# Designing a nanobody against a WXG100 protein

The target is a WXG100 family type VII secretion target from Actinomycetota.

Target sequence: MALFGQDIDQVRQLATQLNAKAGDIEGVIAQLTSAVNSVQWMGPDAERFKADWQGQHVPQLRQVVTALQNASQNANRNATEQQQASV

Starting nanobody, numbered sequentially along the chain: QVQLVESGGGSVQAGGSLRLSCAASGVTSSIFGLGWFRQAPGKQREFVAAILLLSGKTYYADSVKGRFTITRDNAKNTMYLQMDSLKPEDTAVYYCNAVAYDPGGRAIEYWGQGTQVTVSS

All structures and effects on binding described here are computer predictions, not measurements.

## CDR3 and the edges of CDR2

Q: Round 1 mutates the nanobody with Y59→F in CDR2, and Y101→V and A107→G in CDR3. What happens?

A: The calculation strongly disfavors the set. Originally, Y101 rests against target R62, A107 against target T33 and V58, and Y59 grazes target G27 and Q31. The variant has no reliable pose, perhaps because both CDR3 side chains shrink. The starting design remains the current lead.

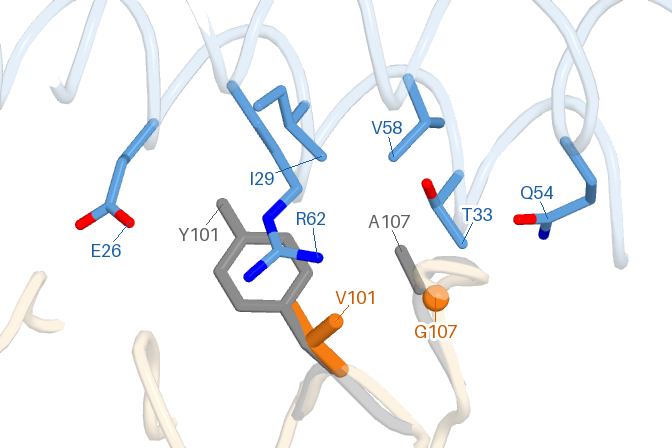
Binder A107→G and Y101→V overlaid on the earlier pose near target T33, V58 and R62, with old side chains gray, new ones orange and target residues blue. Here and below, any dashes link polar atoms that lie close in one sampled model; a bond that most other predictions lack is treated as absent in the text.

Q: Round 2 tries Y101→L alone. How does it fare?

A: It is predicted to be very harmful. With leucine replacing the tyrosine beside target R62, the binder cannot be placed confidently. Hydrophobicity alone seems insufficient here.

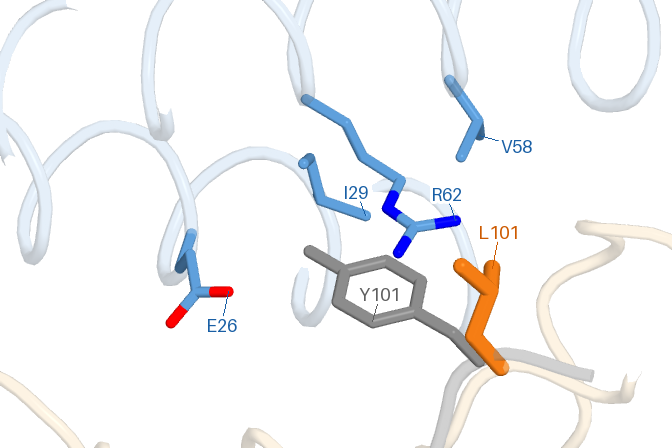
Binder Y101→L overlaid on the earlier pose near target E26 and R62.

Q: What about K57→L in CDR2 with Y101→L and R106→S in CDR3?

A: Round 3 is strongly disfavored by the calculation. It removes K57's salt bridge to target D24 and the arginine lying against target Q54. Y101→L already unsettles the pose by itself, so the cost of those losses is unknown.

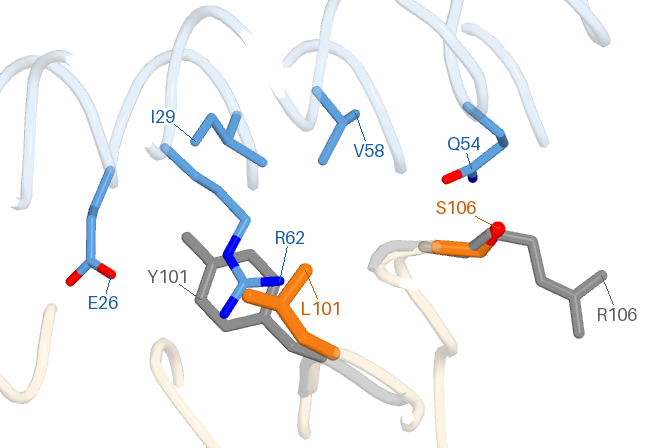
Binder Y101→L and R106→S overlaid on the earlier pose near target Q54 and R62.

Q: What does L54→I in CDR2 do in round 4?

A: It is predicted to be harmless but brings no gain, so the current lead stays. Both isomers only brush target E26 and Q69.

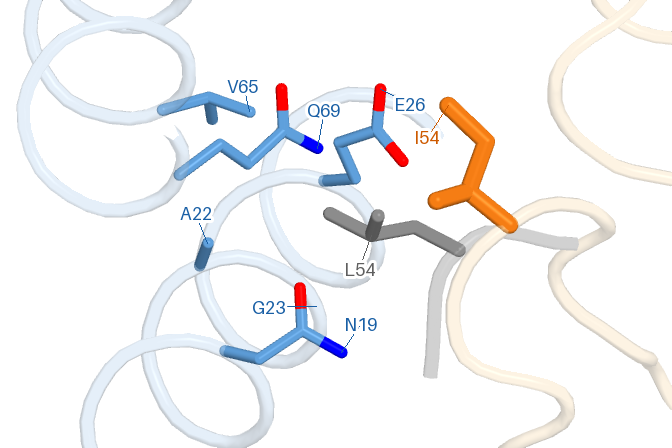
Binder L54→I near target E26 and Q69.

Q: Round 5 combines L54→T with G105→W and R106→Y in CDR3. What follows?

A: A large loss is predicted. G105 lies close to target Q54, V58 and R62, where tryptophan might crowd the surface or bend the loop. Without a dependable pose, no single mutation can be blamed.

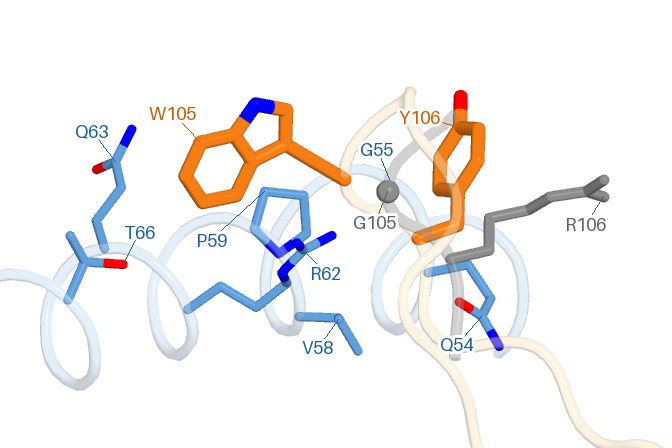
Binder G105→W and R106→Y near target Q54, V58 and R62.

Q: How do L54→M and S55→G in CDR2 fare with E109→R in CDR3?

A: The calculation strongly disfavors round 6, and the binding mode becomes uncertain. L54 and S55 make only glancing contacts, whereas E109 rests on target S34 and hydrogen-bonds to target N37. Its charge reversal is a plausible cause, though not isolated.

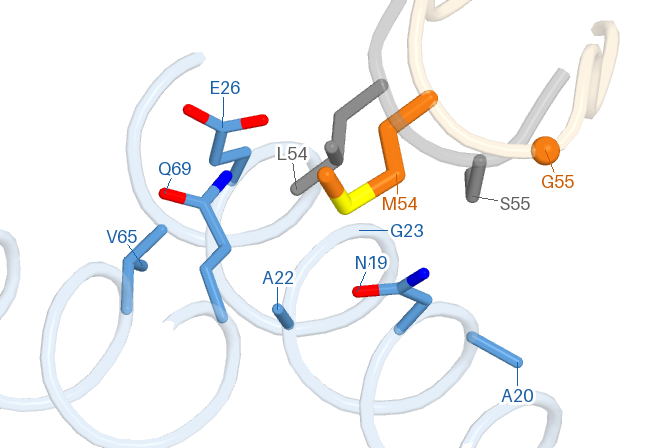
Binder L54→M and S55→G near target G23, E26 and Q69.

Q: Round 7 makes Y101→F and R106→K. What is the result?

A: The pair is predicted to be very harmful. It preserves a ring at the position facing target R62 and a positive charge at the one facing target Q54, yet no convincing complex emerges. The tyrosine hydroxyl, arginine's flat guanidinium group, or both may matter.

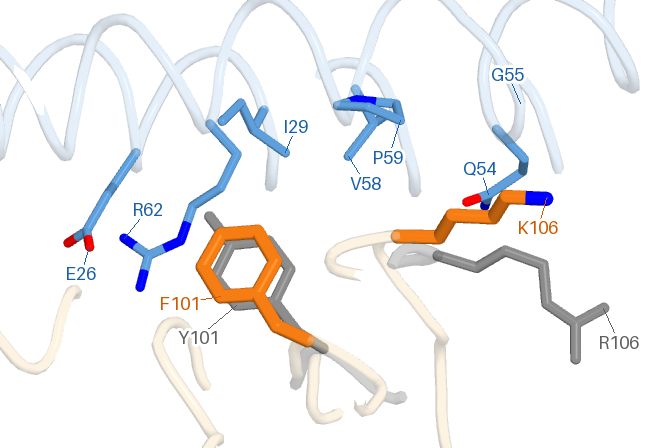
Binder Y101→F and R106→K near target E26, Q54 and R62.

Q: What comes of Y101→S, G105→R and A107→N in round 8?

A: They are strongly disfavored by the calculation, with no trustworthy pose. Serine removes the ring beside target R62, arginine brings a like charge near it, and asparagine adds polar bulk by target T33 and V58. Any could contribute.

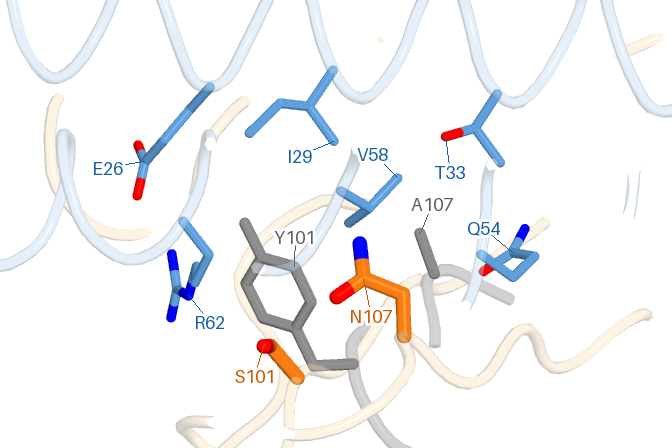
Binder A107→N and Y101→S near target T33, V58 and R62.

Q: Round 9 pairs Y59→F with G105→Y. How does that compare?

A: It is predicted to be very harmful. Both original residues have only marginal contacts, which do not explain why the pose becomes unreliable. CDR3 may have trouble accommodating a ring in place of glycine.

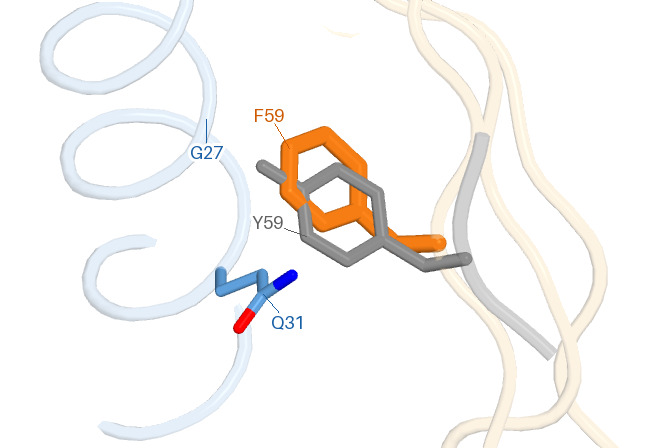
Binder Y59→F near target G27 and Q31.

Q: What does A107→L do alone in round 10?

A: The calculation strongly disfavors it. Alanine fits against target T33 and V58 while its backbone hydrogen-bonds to target Q54. Leucine yields no reliable placement, suggesting that this close approach leaves little room.

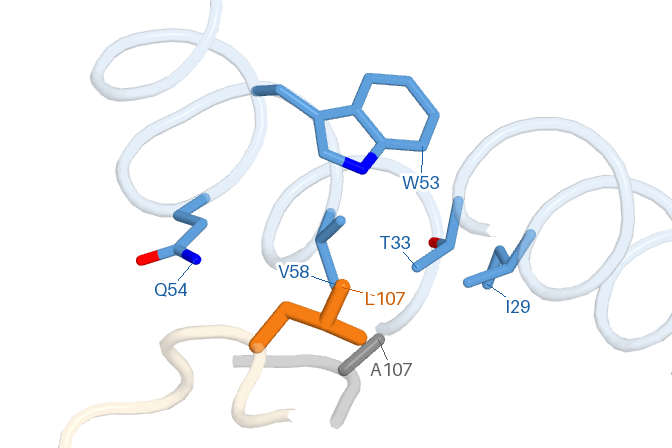
Binder A107→L near target T33, Q54 and V58.

Q: Round 11 introduces L54→F and Y101→F. What is their effect?

A: They are predicted to be harmful, though a pose survives. F54 lies against target N19 and Q69, and F101 reaches target I29 and V58 as well as R62. This added packing does not explain the decline; the missing hydroxyl or the ring at 54 could be responsible.

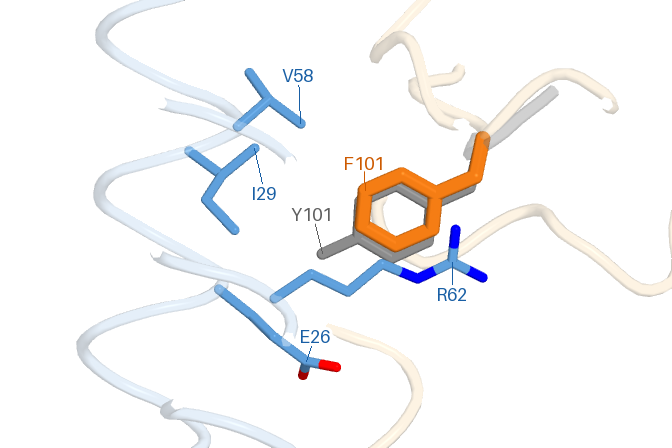
Binder Y101→F near target I29, V58 and R62.

Q: And S55→G, Y101→D and R106→L in round 12?

A: The set is strongly disfavored by the calculation, leaving the complex ill-defined. It replaces the side chains resting on target R62 and Q54. Aspartate could in principle pair with R62, but nothing suggests that it makes up for the ring.

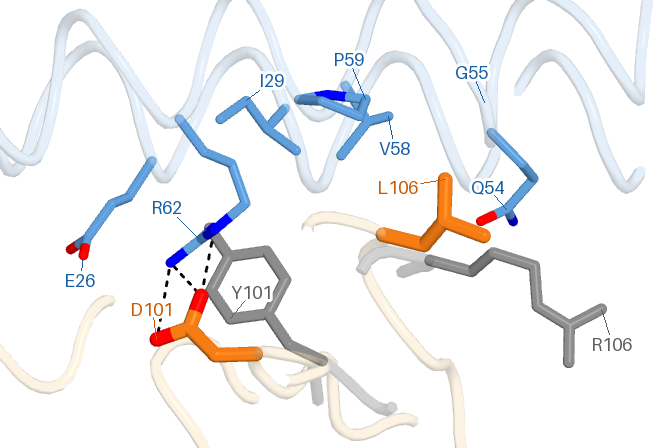
Binder Y101→D and R106→L near target E26, Q54 and R62.

## Around target E26 and R62

Q: Round 13 makes L52→Q in CDR2. What happens?

A: The mutation is predicted to be helpful and enters the current lead. Leucine sits against target E26 and G27; glutamine contacts target G23 and E26 and hydrogen-bonds to the latter. An amide probably suits that carboxylate better than a hydrocarbon does. Binder Y101 also gains contact with E26.

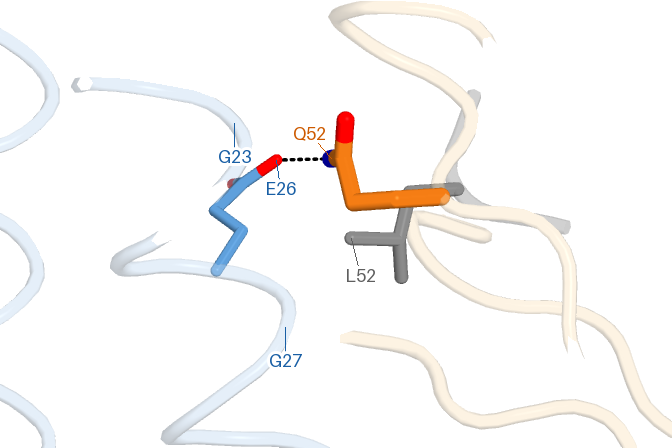
Binder L52→Q near target G23, E26 and G27.

Q: What do L54→R and G105→D do in round 14?

A: The calculation favors the pair, and both are kept. In the Q52 design, L54 lies against target A22, G23 and Q69. Arginine covers target N19, A22 and G23, forms a salt bridge with E26 and hydrogen-bonds to Q69. D105 turns a glancing contact with target R62 into a salt bridge, while Y101 loses its packing against target E26. Charge complementarity probably explains the gain, but neither mutation is tested alone.

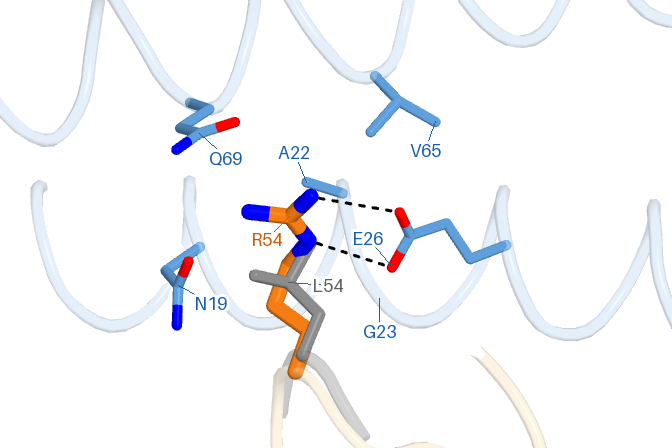
Binder L54→R near target N19, E26 and Q69.

## Along the target helix from T16 to S34

Q: Round 15 tries V99→F in CDR3. How does it fare?

A: It is predicted to be harmless, with no advantage, and is not kept. Valine touches target A30, and phenylalanine extends to T33 and S34 too. A wider footprint need not improve predicted binding.

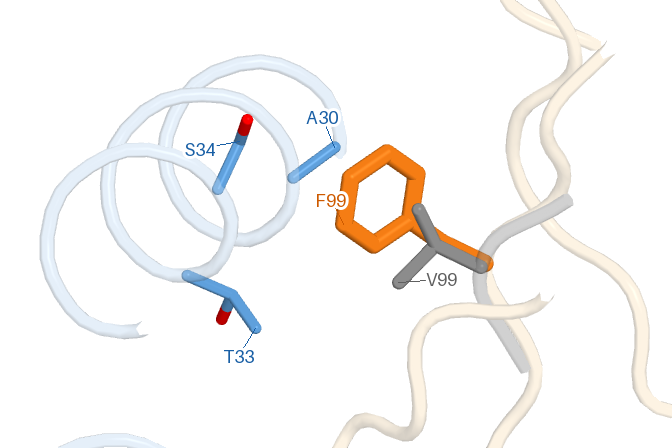
Binder V99→F near target A30, T33 and S34.

Q: What if S55→F accompanies V99→F in round 16?

A: The calculation is about neutral, so the current lead stands. S55 only skims target A20, whereas F55 rests on T16 and A20, and F99 repeats its wider contacts. Binder Q52 loses its hydrogen bond to target E26, possibly offsetting the extra packing.

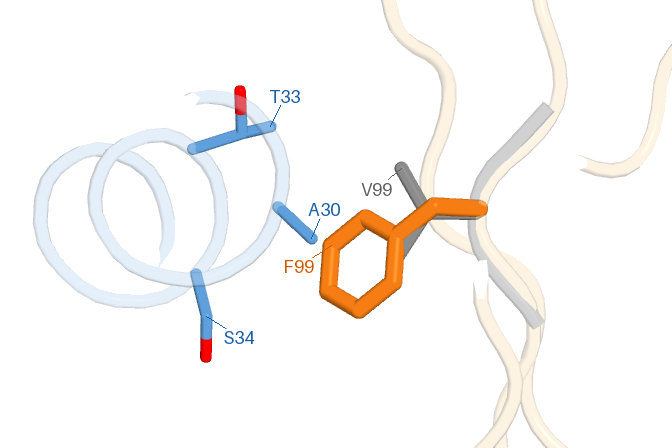
Binder V99→F beside target A30, T33 and S34.

Q: Round 17 combines G33→A in CDR1 with S55→F and V99→F. What follows?

A: The trio is favored by the calculation and joins the current lead. Both phenylalanines make the same contacts as before, Q52 again loses its hydrogen bond, and A107 no longer packs against target T33. Comparison with round 16 credits G33→A in this background. Glycine has no steady target contact and alanine merely grazes target A30, so contacts explain little. The methyl group may steady the loop or support neighboring side chains.

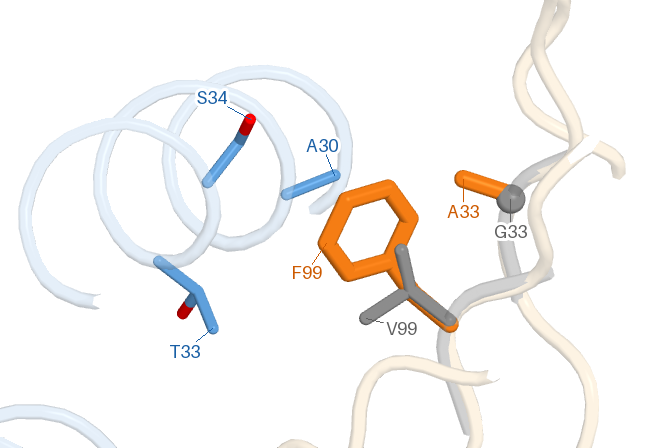
Binder V99→F and G33→A near target A30, T33 and S34.

Q: What is the effect of Q52→N, R54→Q and A107→L in round 18?

A: They are predicted to be very harmful and are discarded. Asparagine shortens the side chain touching target G23, and glutamine cannot keep R54's salt bridge to target E26. However, A107→L alone disrupts the pose in round 10 and may suffice to do so again here.

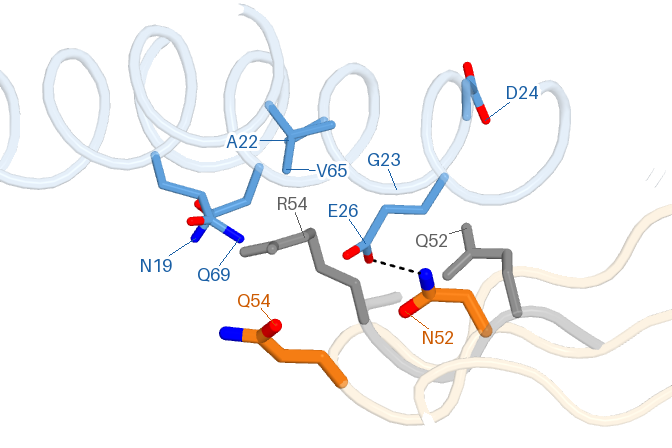
Binder R54→Q and Q52→N near target G23, E26 and Q69.

## The whole interface

The best design comes from round 17 and carries G33→A, L52→Q, L54→R, S55→F, V99→F and G105→D. The calculation strongly favors it over the start and models its interface confidently.

Final sequence: QVQLVESGGGSVQAGGSLRLSCAASGVTSSIFALGWFRQAPGKQREFVAAIQLRFGKTYYADSVKGRFTITRDNAKNTMYLQMDSLKPEDTAVYYCNAFAYDPGDRAIEYWGQGTQVTVSS

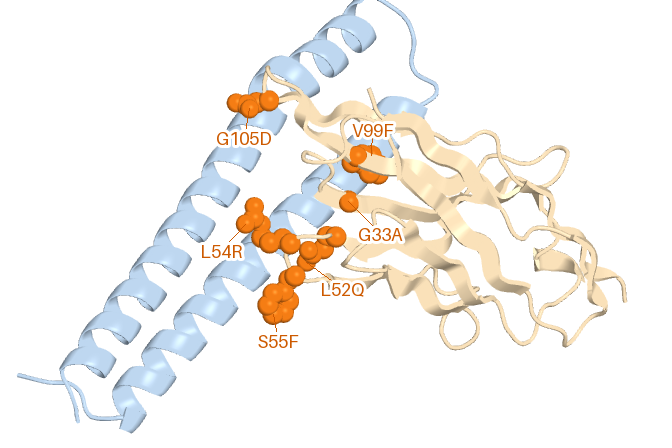
The final complex, with the target pale blue, the binder pale orange and side chains that differ from the start as orange spheres.

The predictions favor a binder that matches the charges on the target's helices: R54 with target E26, K57 with target D24, and D105 with target R62. They also prefer glutamine to leucine at binder position 52, although its hydrogen bond does not persist.

In CDR3, they favor keeping Y101, which finally contacts target R62 and hydrogen-bonds to target E26, and a small A107, whose backbone meets target Q54. R106 against target Q54 and E109 bonding to target N37 also seem worth keeping, though neither is mutated alone.

Binder F32, F55 and F99 supply aromatic packing along the target helix, but the latter two accompany a predicted gain only when A33 is present. The calculations argue against replacing Y101 or enlarging A107 and, less certainly, against bulky residues at 105 or a positive charge at 109.